# Designing a minibinder against a biotin carboxyl carrier protein

The surface covered by this 83-residue minibinder consisted of strands and loops, with exposed methionine and isoleucine side chains lying beside several acidic ones. It belonged to the biotin carboxyl carrier protein subunit of acetyl-CoA carboxylase from a Deltaproteobacteria bacterium. Binding was never measured; all structures and outcomes here were computed predictions.

Target sequence: MGADRHAWRGRNQAQRDRRRAADGRRRLSIEVEAQITGKVWKIETSPGDAVEEDDVLLIIESMKMEIPVEAPEAGRVSELRVAEGQSVEEGDVLVVLET

Starting binder: MSPERRSKIIRALQRARRLVEAGRDIDEVVEEMLRFLEEHGFTRSERRKIRRLLERNIRAADRFKDTEPQVEEMAELIERILQ

Predicted complex (target, then binder):
């Protein structure tokens, strides 16, 4: 019990110092872009959802093909920048993930 | 993408299409194609992206037998998603 109690103290100051130094290193958000021009066929996630690397976020339809747009790494969906049925162009930001 | 890698994708897609048209199980056809690509240097990450694309689009093509994406169009899409 005593060691567990003592291990919890003092963490706040060390965390603040590391956070200040790590801003340039820590990627807090990731913009997931369309790899091809098309139309948003179906959205598979909602704001607030936790996702893992490679989870499908939404589907783009192009040339009668369904193209999954996947999470490039684990995170939480913070924004959906598009809606089902919306036309998108290559490079458009579709989803913002917080990591 | 090198012409050799694109050629491998086209060959695999042509074979996969013929097997599906002949009634082979879609999961088996996809696995056979992915094994071929593994033997020809496609990475695990690349094969997983291809697998997902194929599974959705082979099943869609089966539903619309008279309206199929061309092998060349699918190969181009694969090139884009592997960039």
């Amino acid at each position: 019990m005593g060691a567990d109690r003592h291990a919890w103290r003092g963490r706040n100051q060390a965390q603040r110092d590391r956070r200040r130094a790590a801003d340039g290193r820590r990627r807090l958000s990731i913009e997931v872009e369309a790899q091809i021009t098309g139309k948003v066929w179906k959205i598979e996630t909602s704001p607030g959802d936790a996702v893992e690397e490679d989870d499908v976020l939404l589907i783009i339809e192009s040339m009668k093909m369904e193209i999954p747009v996947e999470a490039p790494e684990a995170g939480r969906v913070s924004e959906l920048r598009v809606a089902e049925g919306q036309s998108v162009e290559e490079g458009d930001v579709l989803v913002v993930l917080e990591t | 993408m090198s012409p050799e890698r694109r050629s491998k994708i086209i060959r695999a897609l042509q074979r996969a299409r013929r097997l599906v048209e002949a009634g082979r199980d879609i999961d088996e056809v996809v696995e056979e194609m992915l094994r071929f690509l593994e033997e020809h240097g496609f990475t695990r990450s690349e094969r997983r992206k291809i697998r997902r694309l194929l599974e959705r689009n082979i099943r869609a093509a089966d539903r619309f037998k008279d309206t199929e994406p061309q092998v060349e169009e699918m190969a181009e899409l694969i090139e884009r998603i592997l960039q």

The binder faced the target mainly through helices 3 and 4. Each step modified the incumbent, the best design so far, and was judged against it. Substitutions always refer to the binder, and target residues are labelled as such.

## Step 1

Arg48→Glu/Arg52→Glu/Arg56→Trp replaced three helix 3 arginines, which formed salt bridges to target Asp54 and Glu70, to Glu70, and to Glu66, respectively. Much weaker binding was computed, with no reliable placement of the binder. The new glutamates were probably repelled by the acidic surface. The starting design remained the incumbent.

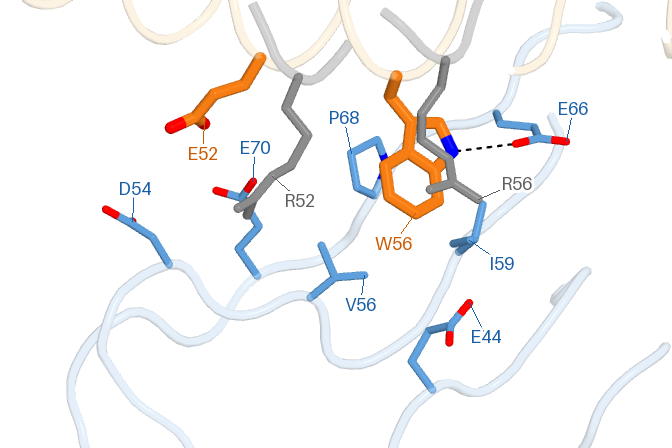
Arg56→Trp and Arg52→Glu near target Asp54, Glu66 and Glu70, with old side chains gray, new ones orange and target residues blue. Here and below, any dashes link polar atoms that lie close in one sampled model; the description keeps to bonds found in a majority of the models.

## Step 2

Arg48→Pro/Leu53→Phe/Arg80→Tyr altered the bridge to target Asp54 and Glu70, a contact with target Ile67, and helix 4's bridge to target Glu90. Relative to the incumbent, the predicted interaction was weaker and the docking uncertain. Two positive charges were gone and proline may have distorted helix 3, but no single cause was isolated.

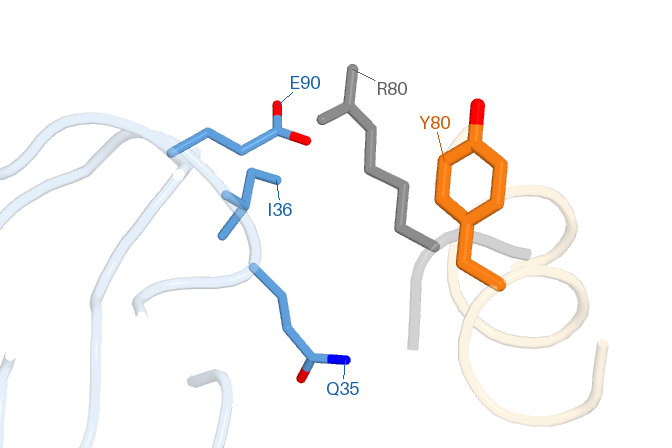
Arg80→Tyr, overlaid on the earlier pose, near target Gln35, Ile36 and Glu90.

## Step 3

Lys49→Pro/Arg52→Lys/Arg56→Met changed two partners of target Glu70 and one of target Glu66. The substitutions seemed to diminish predicted affinity sharply, leaving no dependable complex. Proline within a helix and the loss of two charges were both plausible causes.

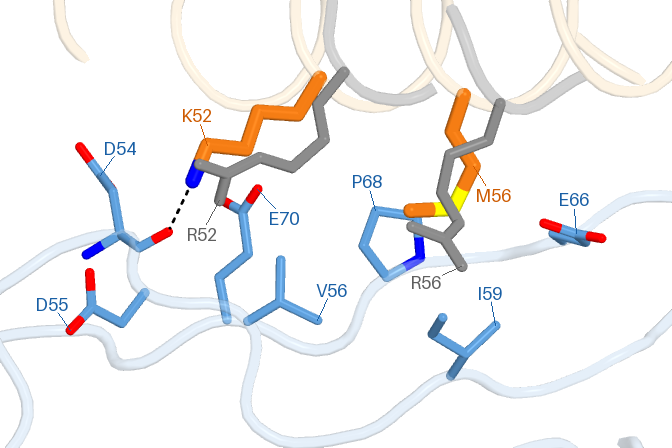
Arg52→Lys and Arg56→Met near target Asp54, Glu66 and Glu70.

## Step 4

In Arg56→Tyr/Glu73→Ala/Met74→Thr, the arginine had lain against target Ile59 and Pro68 while bridging to Glu66. Binder Met74 had rested on target Met65, which Glu73 only grazed. The variant was modelled as affinity-reducing, with an unresolved binding mode. Short, polar threonine may have covered the target methionine poorly.

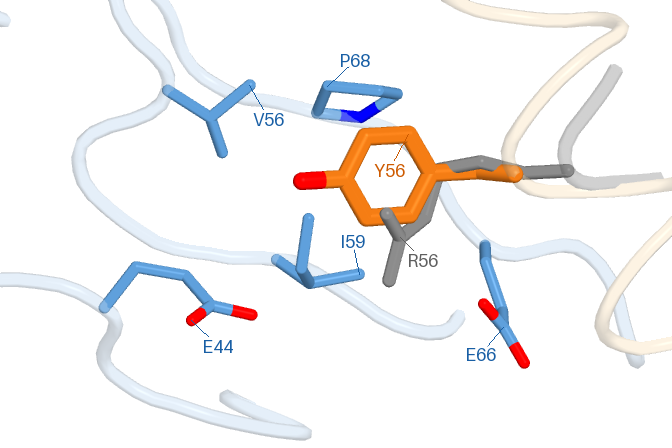
Arg56→Tyr, overlaid on the earlier pose, near target Ile59, Glu66 and Pro68.

## Step 5

Asn57→Ser/Arg63→Tyr/Glu73→Arg replaced an asparagine that touched target Met65 and hydrogen-bonded to the backbone of target Glu66, along with two marginal contacts. This was expected to weaken binding greatly, and no trustworthy complex emerged. Serine was perhaps too short to reach that backbone.

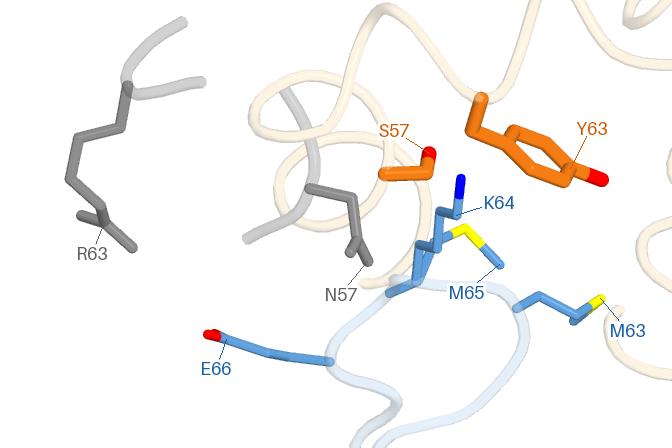
Asn57→Ser and Arg63→Tyr near target Lys64, Met65 and Glu66.

## Step 6

Arg48→Glu/Arg56→Glu/Arg80→Glu reversed the charges paired with target Asp54, Glu70, Glu66 and Glu90. The calculation gave far weaker binding and no settled orientation. As in step 1, placing carboxylates opposite carboxylates probably turned attraction into repulsion.

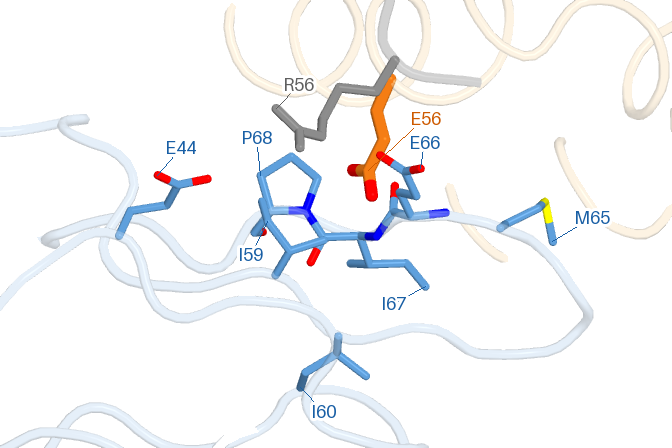
Arg56→Glu, overlaid on the earlier pose, near target Ile59, Glu66 and Pro68.

## Step 7

Leu53→Phe enlarged a helix 3 side chain that lay against target Ile67. Compared with the incumbent, it made the predicted interaction much stronger, and it was carried forward.

The ring rested on target Met65 instead. Binder Gln70 also reached that methionine, and binder Ile81 gained a backbone hydrogen bond to target Gln35. The larger hydrophobic group may have seated both helices better. In step 2, its companions had apparently masked this benefit.

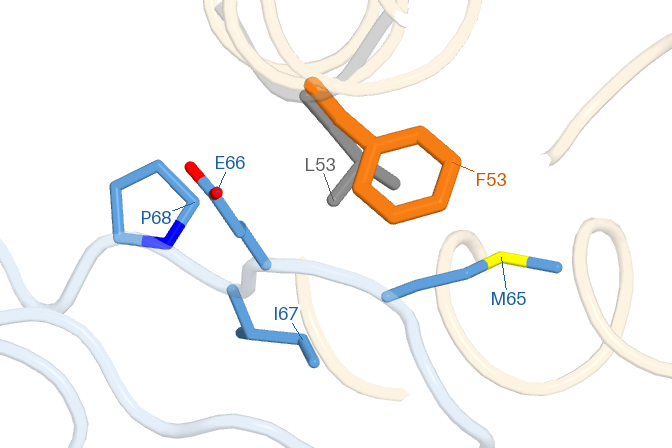
Leu53→Phe near target Met65 and Ile67.

## Step 8

Phe36→Tyr/Ser45→Arg/Gln70→Arg changed two residues without persistent target contacts and a glutamine touching target Met65. Predicted affinity seemed essentially intact, and the incumbent stayed. Binder Arg45 bridged to target Glu53 and Asp54, but position 70 left the interface and Ile81 lost its hydrogen bond. Gains and losses may have cancelled.

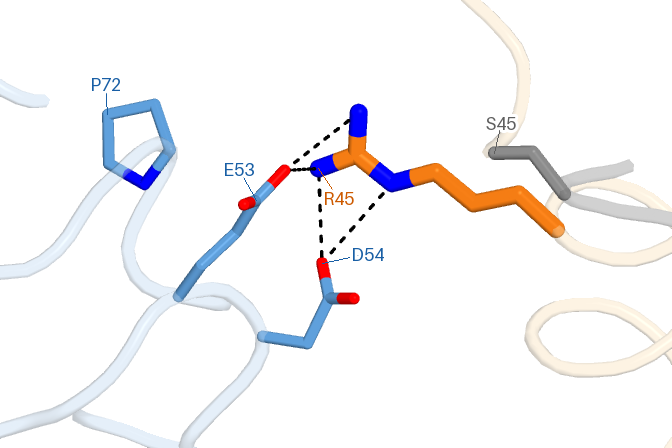
Ser45→Arg near target Glu53 and Asp54.

## Step 9

Arg48→Asp/Lys49→Asn/Arg63→Lys replaced two residues bridging to the target's Asp54/Glu70 patch and a loop arginine hydrogen-bonded to the backbone of target Lys64. The variant was strongly affinity-reducing in the model and could not be placed reliably. Losing two positive charges and adding a negative one probably spoiled the match to the patch.

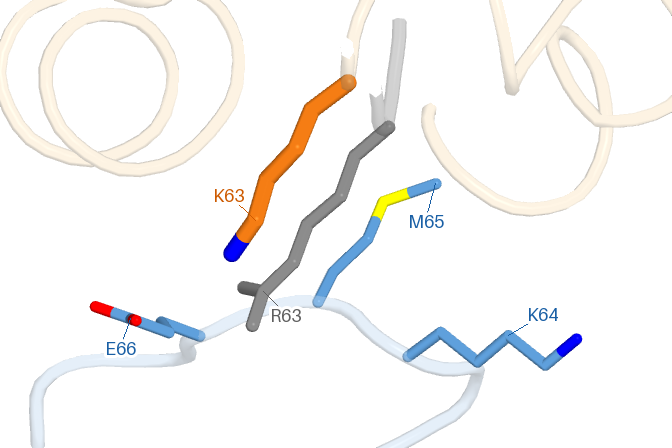
Arg63→Lys, overlaid on the earlier pose, near target Lys64, Met65 and Glu66.

## Step 10

Arg48→Asp/Arg63→Tyr/Ile81→Glu altered the same two arginines and a helix 4 isoleucine lying against target Ile67. Binding was expected to weaken severely, and the geometry was uncertain. One new carboxylate would have faced acids and the other a hydrophobic side chain, both likely unfavorable.

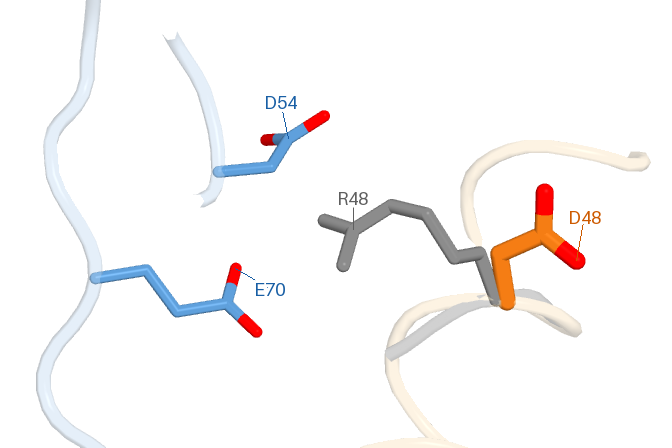
Arg48→Asp, overlaid on the earlier pose, near target Asp54 and Glu70.

## Step 11

Arg48→Lys/Arg56→Tyr/Gln70→Phe changed the partners of target Asp54 and Glu70, of Glu66, and of Met65, respectively. Weaker binding was computed.

Tyrosine lay across target Ile59, Glu66 and Pro68 without a salt bridge, and phenylalanine kept the Met65 contact. Binder Lys48 reached only Asp54, and Lys49 also lost target Glu70. Arginine's broad guanidinium group may have been better suited to spanning two acids.

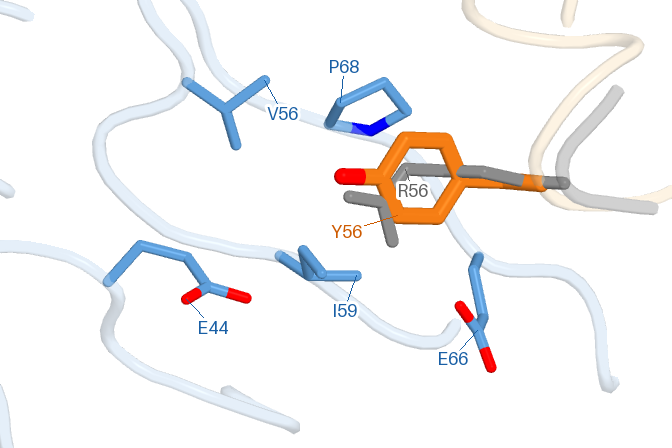
Arg56→Tyr near target Ile59, Glu66 and Pro68.

## Step 12

Asn57→Arg/Arg80→His/Ile81→Asn replaced residues that held the target's Glu66 backbone, Glu90 and Ile67, respectively. Against the incumbent, the predicted interaction was far weaker, with no credible docking. A hydrogen bond, a salt bridge and a hydrophobic contact may all have suffered, and their shares could not be separated.

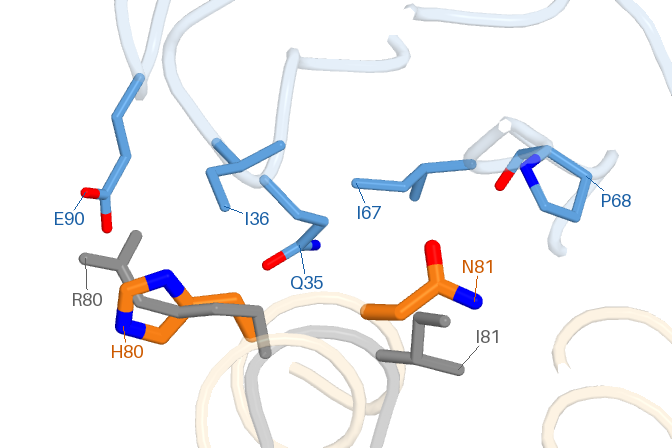
Arg80→His and Ile81→Asn near target Gln35, Ile67 and Glu90.

## Step 13

Leu77→Asn changed a helix 4 residue nestled among target Ile36, Met63, Met65 and Ile67. It seemed to diminish predicted affinity greatly. Asparagine retained only Ile67, and binder Arg48 and Arg52 lost contacts farther away. A polar amide probably suited this hydrophobic cluster poorly, and the distant losses suggested that leucine had anchored the whole interface.

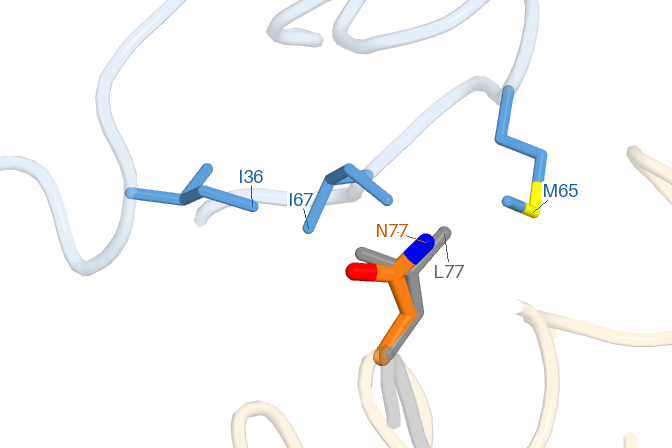
Leu77→Asn near target Ile36, Met65 and Ile67, with the old binder overlaid on the new pose.

## Step 14

Arg63→Leu removed the loop side chain that hydrogen-bonded to the backbone of target Lys64. The change was modelled as affinity-neutral and was not kept. Leucine made no lasting contact, so the bond appeared dispensable. The losses in steps 5, 9 and 10 therefore probably owed more to their other substitutions.

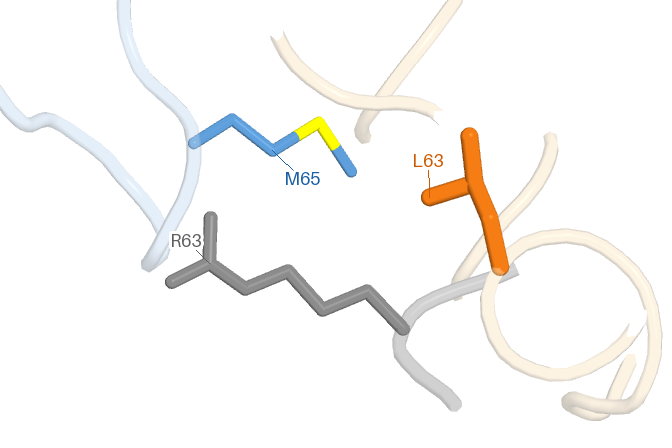
Arg63→Leu near target Met65, with the old binder overlaid on the new pose.

## Step 15

Arg52→Lys/Arg63→Asn/Ile81→Trp altered that loop position, the contact with target Ile67, and an arginine spanning target Asp54, Val56, Pro68 and Glu70. The combination was expected to weaken binding.

Lysine kept its polar bonds but lost target Val56 and Pro68, and binder Lys49 lost its salt bridge. Tryptophan added contacts with target Pro68, apparently without compensating. Position 52 may have needed arginine's shape as well as its charge.

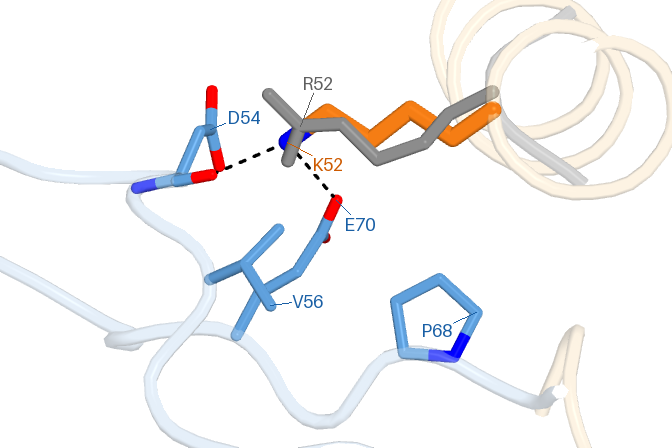
Arg52→Lys near target Asp54, Val56, Pro68 and Glu70.

## Step 16

Gln70→Arg/Glu73→Ala/Glu76→Phe replaced a helix 4 glutamine touching target Met65 and two glutamates touching target Met63. Tighter binding was computed, and the variant became the incumbent.

All three positions kept their methionine contacts, and phenylalanine also reached target Ile36. Nonpolar side chains probably suited this patch better than carboxylates, and a more positive binder may have complemented the acidic target. No substitution could be credited alone.

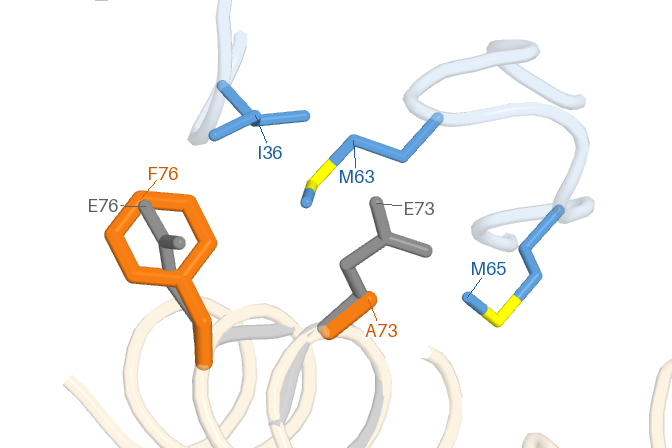
Glu76→Phe and Glu73→Ala near target Ile36, Met63 and Met65.

## Step 17

Arg56→Tyr/Thr67→Gly/Glu72→Met changed the arginine on target Ile59, Pro68 and Glu66, plus two residues lacking stable target contacts. Relative to the incumbent, the predicted interaction was stronger, and all three were retained.

Tyrosine covered the same three target residues without a salt bridge, while glycine and methionine stayed off the interface. These contacts did not explain the gain. Since tyrosine had also appeared in the weaker variants of steps 4 and 11, it could be called tolerated here, but not beneficial in itself.

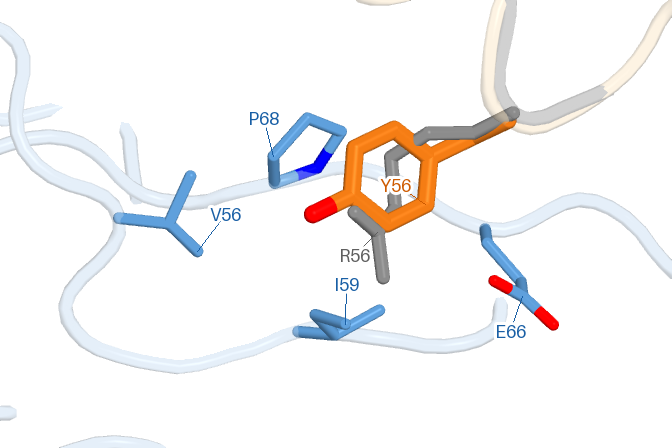
Arg56→Tyr near target Ile59, Glu66 and Pro68, with the old binder overlaid on the new pose.

## The resulting design

The best design carried Leu53→Phe/Arg56→Tyr/Thr67→Gly/Gln70→Arg/Glu72→Met/Glu73→Ala/Glu76→Phe. It was predicted to bind far better than the starting design, through a confidently modelled interface.

Final binder: MSPERRSKIIRALQRARRLVEAGRDIDEVVEEMLRFLEEHGFTRSERRKIRRFLEYNIRAADRFKDGEPRVMAMAFLIERILQ

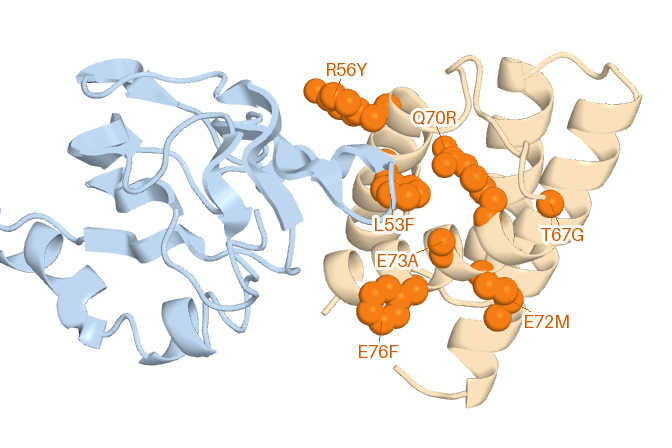
The final complex, with the target pale blue, the binder pale orange and side chains that differ from the start as orange spheres.

## What the target wants from a binder

The predictions favored hydrophobic coverage of target Ile36, Met63, Met65 and Ile67. Binder Leu77 was central, surrounded by Met74, Phe76 and Ile81, with alanine accepted at 73. Phenylalanine at 53 gave the only isolated gain, although it was not among the final direct contacts.

Around this core, the models favored binder Arg48, Lys49 and Arg52 facing the target's Asp54/Glu70 patch, Arg80 facing target Glu90, and Asn57 bonded to the backbone of target Glu66. These preferences rested on combined substitutions and were less certain. Binder position 56 accommodated arginine or tyrosine over target Ile59 and Pro68, and the hydrogen bond from position 63 was optional.

The predictions argued against carboxylates opposite the target's acids, polar replacements in the hydrophobic core, proline in helix 3, and treating lysine as equivalent to arginine at binder positions 48 and 52.